Shaping a nanobody to a fungal inhibitor I9 domain

How does a binder cover a greasy patch while satisfying the charges and exposed backbone around it? That is the problem posed by the inhibitor I9 domain-containing protein of Rhizoctonia solani, where nonpolar strand residues lie among acidic side chains and proline-containing loops. Every structure and every verdict on binding here comes from computation, not experiment.

The target sequence: MSESSTVPILRSPENTIPNQYLVMLKDHGDLASHLAWLQQRDSTLDGEPPKCKVIHQFEQVYKGYAAVLTKPVLEDLTKRDDVESIAEDSRPSW

The starting nanobody: QVQLVESGGGSVQAGGSLRLSCAASGSISSFRIMAWFRQAPGKGREGVAVILGGRTNYDAVKGRFTISQDNAKNTLYLQMNSLKPEDTAMYYCAAARYISRRSLQLNVSGFQYWGQGTQVTVSS

Computed backbone of the complex, before any changes:
């Protein structure tokens, strides 16, 4: 993986939950190791309290999670080799 | 109003193959995620395959089913190989216009558009 590429953030035009995202890992990605990185990345932000919060993890159909993410962490996620896609999380319309 | 219509069901002996089709009355490209579900008699509806943006496939039956879509033909497909009697079910095409936690888990509540189903019967 000598060349960096960014994973696009799939937008939802309706019912988006602010700052909440779905992160889908590639099949070879390790969810536990990825989440450990996420917590470490969030905790090392310059003096800021941790703001990211993992809400739900899933592995059956897609390997990934739902989380509240800050912009710096989200940007870094778009560059990770183990991320397949990122989408805005949405609330069901009811 | 978008409609989804399944076809290609029928009877087949165990070990055989079928290809299901799902034709949409509106543009299939407006859906971010599509899936196939099935429901056997007396059981709940379960997801068997899902496709996201035409690039990602999932096959809950360990490599026997392959989901695909053809945007030019406005059609979703399910290629079913090595069929077994336990695959006997009504098969449903499903779609959603946006990604949700439920759709990524292949939960019925993540999908807003449904076909009427096509019957697949596998005899031994």
């Amino acid at each position: 993986m000598s060349e960096s590429s960014t994973v696009p953030i799939l937008r939802s035009p309706e019912n988006t939950i602010p700052n909440q995202y779905l992160v889908m890992l590639k099949d070879h990605g390790d969810l536990a190791s990825h989440l450990a990185w996420l917590q470490q990345r969030d905790s090392t932000l310059d003096g800021e309290p941790p703001k990211c919060k993992v809400i739900h993890q899933f592995e059956q159909v897609y390997k990934g999670y739902a989380a509240v993410l800050t912009k710096p962490v989200l940007e870094d996620l778009t560059k990770r080799d183990d991320v397949e896609s990122i989408a805005e999380d949405s609330r069901p319309s009811w | 109003q978008v409609q989804l219509v399944e076809s290609g069901g029928g009877s087949v002996q165990a070990g055989g193959s079928l290809r299901l089709s799902c034709a949409a009355s509106g543009s299939i490209s407006s859906f971010r995620i599509m899936a196939w579900f099935r429901q056997a008699p007396g059981k709940g509806r379960e997801g068997v395959a899902v496709i996201l943006g035409g690039r990602t496939n999932y096959d809950a039956v360990k490599g026997r089913f392959t989901i695909s879509q053809d945007n030019a033909k406005n059609t979703l497909y399910l290629q079913m190989n090595s069929l077994k009697p336990e695959d006997t079910a009504m098969y449903y095409c499903a779609a959603a216009r946006y990604i949700s936690r439920r759709s990524l888990q292949l939960n019925v509540s993540g999908f807003q558009y449904w076909g009427q189903g096509t019957q697949v019967t596998v005899s031994s």

Numbering runs sequentially along each chain, with no antibody scheme. At the outset, the binder's CDR2 loop rests on target Q60, V61 and Y62, while CDR3 reaches target L10, S90 and the strand residues L22, M24, H56 and F58. Each trial is compared with the template, the best design so far.

What happens with L52Y in CDR2 and L104E in CDR3? The variant scores far below the template. Binder L52 had touched target Y62, and binder L104 had nestled among target L22, M24, F58 and Y62; now no reliable pose emerges. Burying a carboxylate among those side chains is probably costly, though the bulkier tyrosine may share the blame.

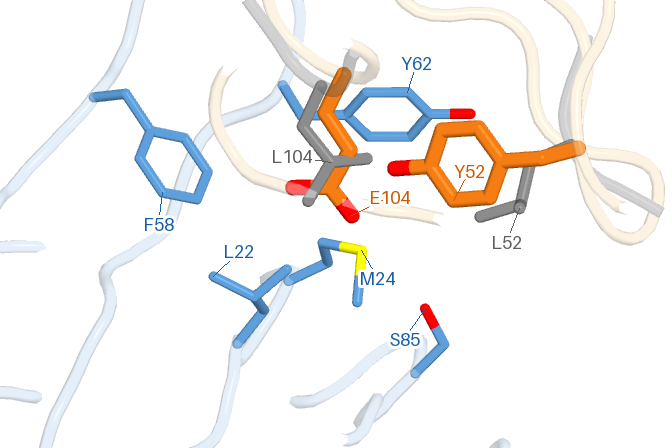
L104E and L52Y laid onto the template's pose near target L22, M24, F58 and Y62, with old side chains gray, new ones orange and target residues blue. In every panel, a dashed line is a polar contact in that particular model; the text follows the consensus of the predictions, so the two can differ.

What does S109D do in CDR3? It ranks higher and becomes the template. The serine had no lasting contact, whereas the aspartate's backbone hydrogen-bonds to target W94. Binder I99 also gains a backbone-to-backbone bond with target S90, although binder Q105 loses its bond to target H56. Since the new bonds use main chain, the aspartate may help by settling the loop's shape.

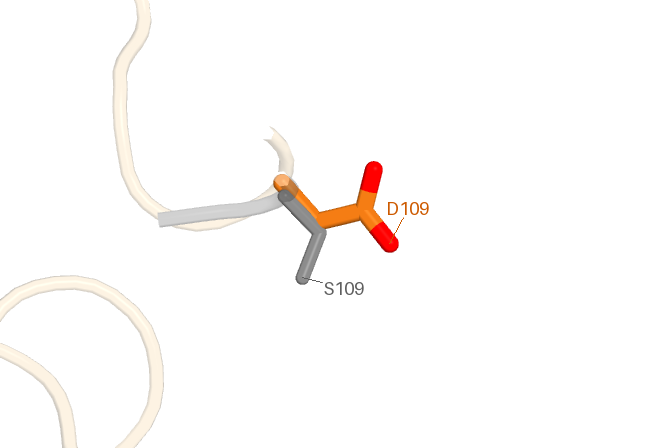
S109D, with no target residue close enough to draw.

How does G110L fare next door? It scores far below the template. The glycine only grazed target W94, and with leucine the complex cannot be placed with confidence. There may be no room for a side chain, or the loop may need a bend that glycine makes easily.

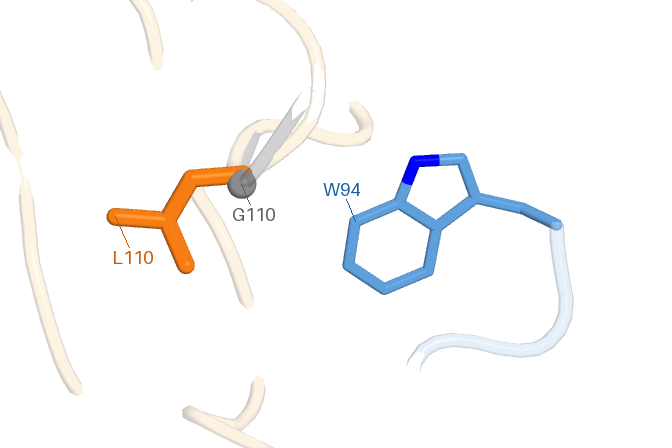
G110L laid onto the template's pose beside target W94.

What about R97G and Y98R, early in CDR3? Together they rank much lower. Binder position 97 skims target P13 with either residue. Binder Y98, however, lay against target N15, S90 and W94, while its replacement rests on target P92, and the backbone bond from binder I99 to target S90 disappears. Losing the ring plausibly unseats this stretch, but the glycine could also loosen it.

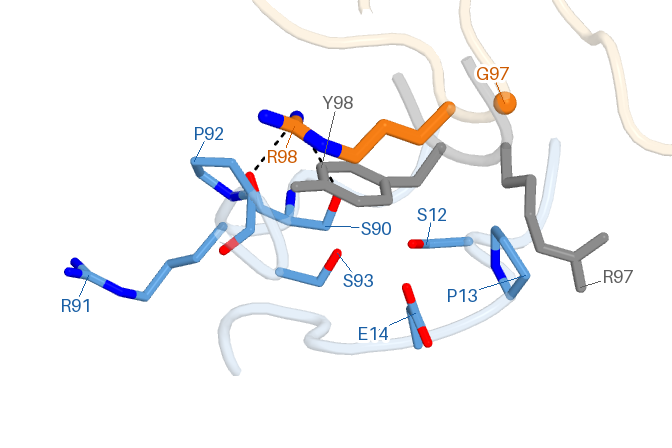
Y98R and R97G near target S12, P13, E14, S90 and P92.

Where do T56P in CDR2 and I99R and S100V in CDR3 take us? This design falls far below the template in score, with no dependable pose. Binder T56 had touched target E84, binder S100 made only glancing contacts, and binder I99 lay against target L10, L22 and A87 while bonding to target S90. Arginine seems ill suited to that nonpolar spot, though proline and valine may also strain their loops.

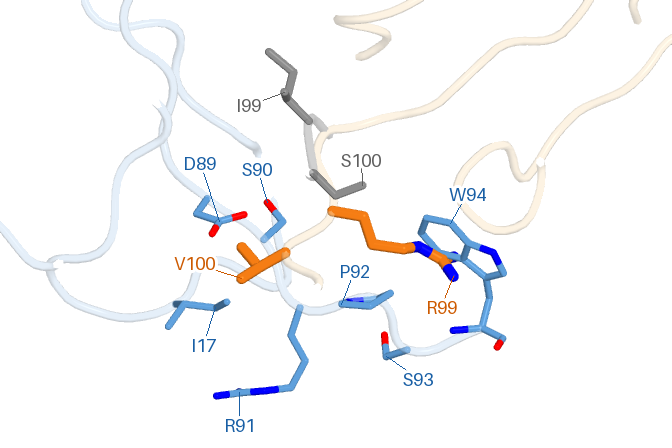
I99R and S100V laid onto the template's pose near target D89, S90, R91 and P92.

Suppose we combine N57R in CDR2 with R101L and Q105L in CDR3? The combination scores above the template and replaces it. Binder N57 scarcely reached target Y62, but the arginine lies along target V61 and Y62 and forms a salt bridge with target D27. Binder L101 keeps its predecessor's contacts with target H56 and F58, adds target L22 and A66, and bonds through its backbone to target D89. Binder L105 settles on target H56, where the glutamine only brushed target F58 and V61. Binder R55 also pairs with target E84. Leucine on the strands and positive charge by the acids make chemical sense, but no mutation can take sole credit.

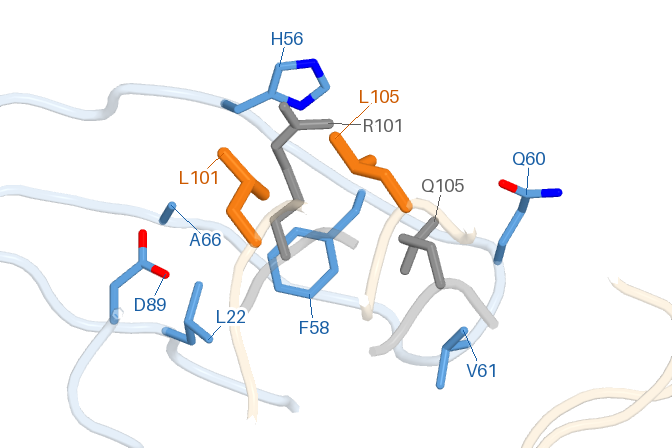
R101L and Q105L among target L22, H56, F58, V61, A66 and D89.

What follows from Y98F and Q112R in CDR3? The pair ranks about level, so the template stays. The ring at binder position 98 trades target S90 and W94 for S12 and E14 while keeping P13, and binder position 112 leans on target W94 either way. The tyrosine's hydroxyl appears dispensable.

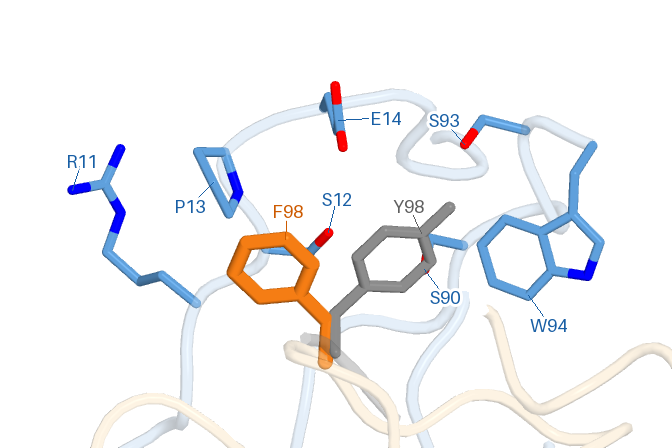
Y98F near target S12, P13, E14, S90 and W94.

How do L52V in CDR2 and R102Y in CDR3 compare? They rank higher, giving a new template. Both binder positions keep their partners, 52 on target Y62 and 102 on target P92. Binder L106 gains target Q60, while binder Y58 leaves target V61 and binder I99 leaves target L22. An uncharged side chain may suit the proline better, but the contacts do not clearly explain the gain.

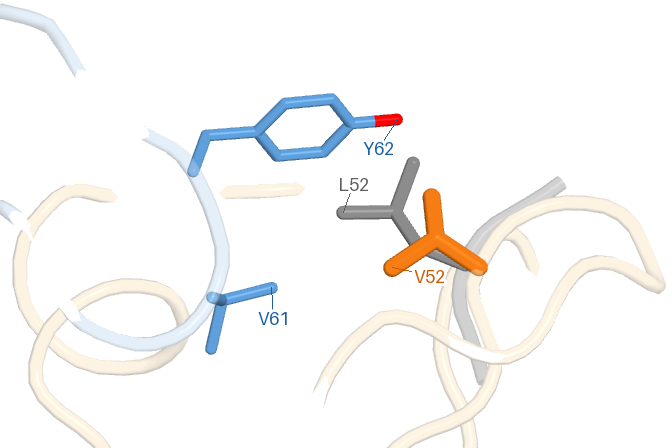
L52V beside target V61 and Y62.

Does T56A in CDR2 make a difference? It scores much the same, and the template is kept. By now binder position 56 has no persistent contact with either side chain, so trimming it presumably removes little.

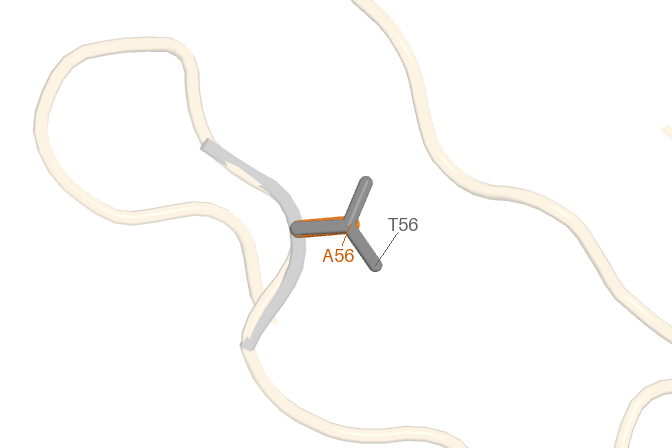
T56A, with no target residue near enough to show.

And V108T in CDR3? The ranking is essentially unchanged, as is the template. Threonine is close to valine in shape, and neither engages the target steadily, so the added polarity seems to go unnoticed.

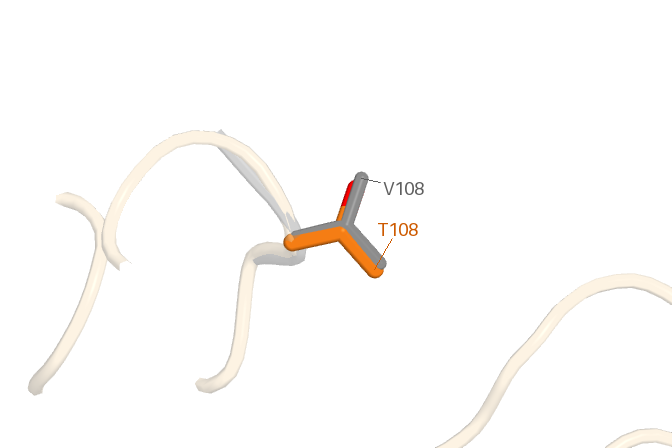
V108T, with no target residue within drawing range.

What comes of I33T in CDR1, R55K in CDR2 and Y98G in CDR3? The trio scores below the template. Binder position 33 stays clear of the target, and the lysine preserves the salt bridge to target E84. The glycine, though, only skims target P13, where binder Y98 covered target P13, E14 and W94. Binder D109, F111 and Q112 all release target W94 too. The missing ring is the likeliest cause, since it may brace that end of the target.

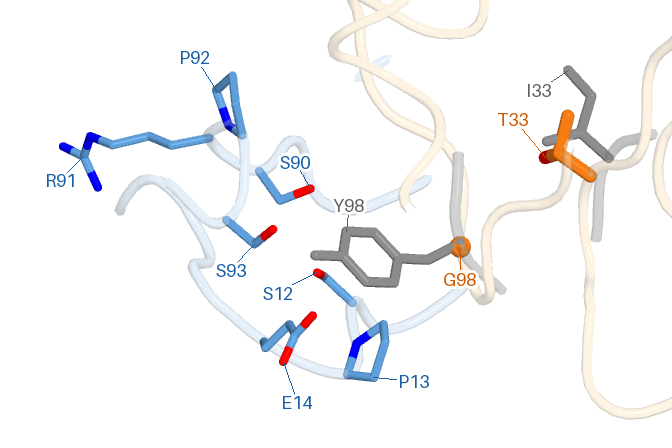
Y98G and I33T, with target S12, P13, E14, S90 and P92.

What is the effect of S103Y in CDR3? It ranks far lower. The tyrosine presses on target V61, which the serine hardly reached, and binder L104 gains target Y62. Yet binder V52 loses target Y62, and binder R32 comes off target L10. The large ring may wedge the other loops away: a new contact need not mean a better fit.

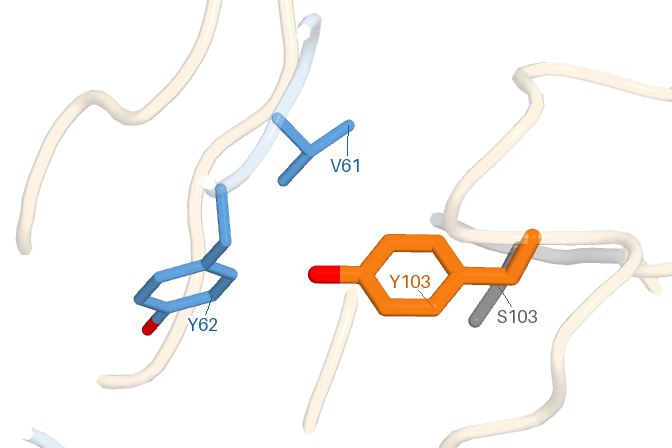
S103Y beside target V61 and Y62.

What if R32T in CDR1 joins S100G and F111L in CDR3? The result scores below the template. Binder R32 lay on target L10 and hydrogen-bonded to the backbone of target R11, and the short threonine does neither. Binder position 100 remains marginal, and binder L111 retains the backbone bond to target W94. Lost reach at position 32 is the most visible explanation, though it is not tested alone.

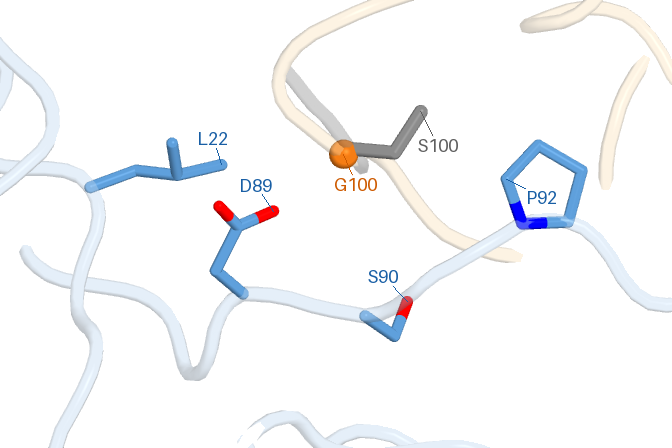
S100G near target L22, D89, S90 and P92.

How does CDR3 respond to L101K, Y102E and L104Y? The design ranks well below the template, a large drop. Binder K101 keeps target H56, A66 and the bond to D89, but exchanges target L22 and F58 for I55. Binder E102 still touches target P92 while bringing negative charge close to target D89. Binder Y104 stays on target L22, M24 and F58, swapping V61 for Y62. Repulsion, poorer nonpolar cover and crowding could each contribute.

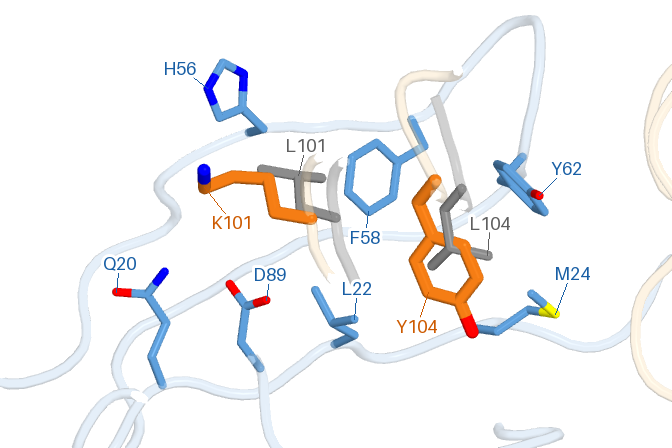
L101K and L104Y among target L22, M24, H56, F58, Y62 and D89.

What do Y58S in CDR2 and F111V in CDR3 bring? They score below the template. The serine gives up the contact that binder Y58 made with target Q60, and the valine lacks the backbone bond that binder F111 made to target W94. Binder Y98 also slides from target P13 and W94 onto P92. Leucine kept the bond at position 111, so valine's shorter, branched shape may disturb the loop, though either mutation could explain the drop.

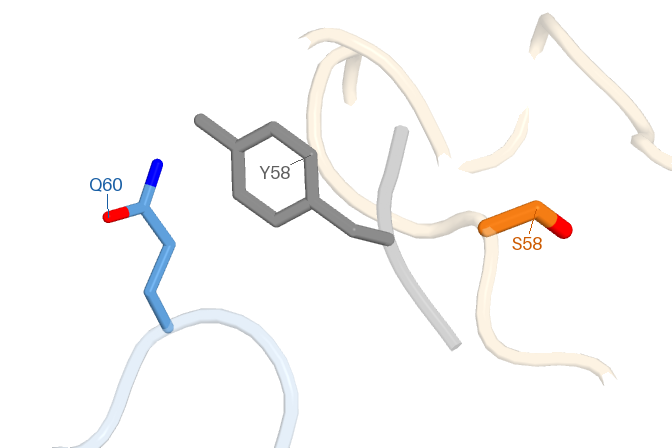
Y58S beside target Q60.

What about Y58F in CDR2 with Y102L in CDR3? The two rank on a par with the template, which stands. Binder F58 still meets target Q60, and binder L102 still meets target P92. Apparently position 58 needs no hydroxyl and position 102 no aromatic ring.

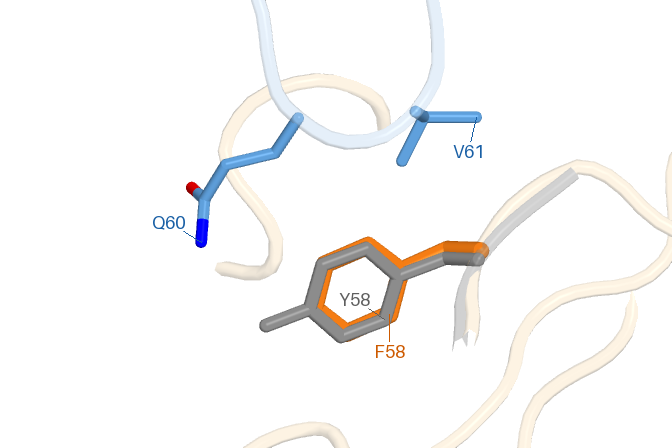
Y58F beside target Q60 and V61.

The best design overall carries L52V, N57R, R101L, R102Y, Q105L and S109D. It ranks far higher than the start, and its interface is predicted with confidence.

Its sequence: QVQLVESGGGSVQAGGSLRLSCAASGSISSFRIMAWFRQAPGKGREGVAVIVGGRTRYDAVKGRFTISQDNAKNTLYLQMNSLKPEDTAMYYCAAARYISLYSLLLNVDGFQYWGQGTQVTVSS

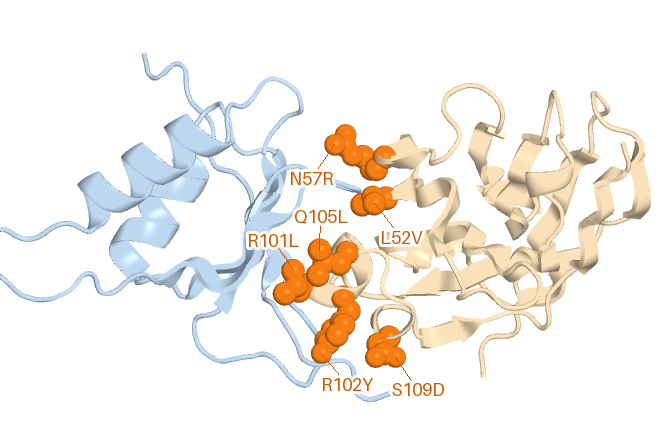
The final complex, with the target pale blue, the binder pale orange and the side chains that differ from the start as orange spheres.

So what does this target want? The predictions favor a nonpolar center, with leucines at binder positions 101, 104 and 105 covering target L22, M24, H56, F58 and A66. Beside it, they favor positive side chains at binder 55 and 57, facing target E84 and D27, valine at binder 52 on target Y62, and a ring at binder 58 on target Q60. Toward the ends of the target chain, they favor a long arginine at binder 32 reaching target L10 and R11, an aromatic at binder 98, tyrosine or leucine at binder 102 on target P92, and aspartate at binder 109, with the backbone of 109 and 111 holding target W94.

The same predictions argue against bulk at binder 103 and 110, each tested alone. Less certainly, because the mutations came in groups, they disfavor charge at binder 99, 101 and 104, an acid near target D89, and the loss of the ring at binder 98. Alanine at binder 56 and threonine at binder 108 appear to cost nothing.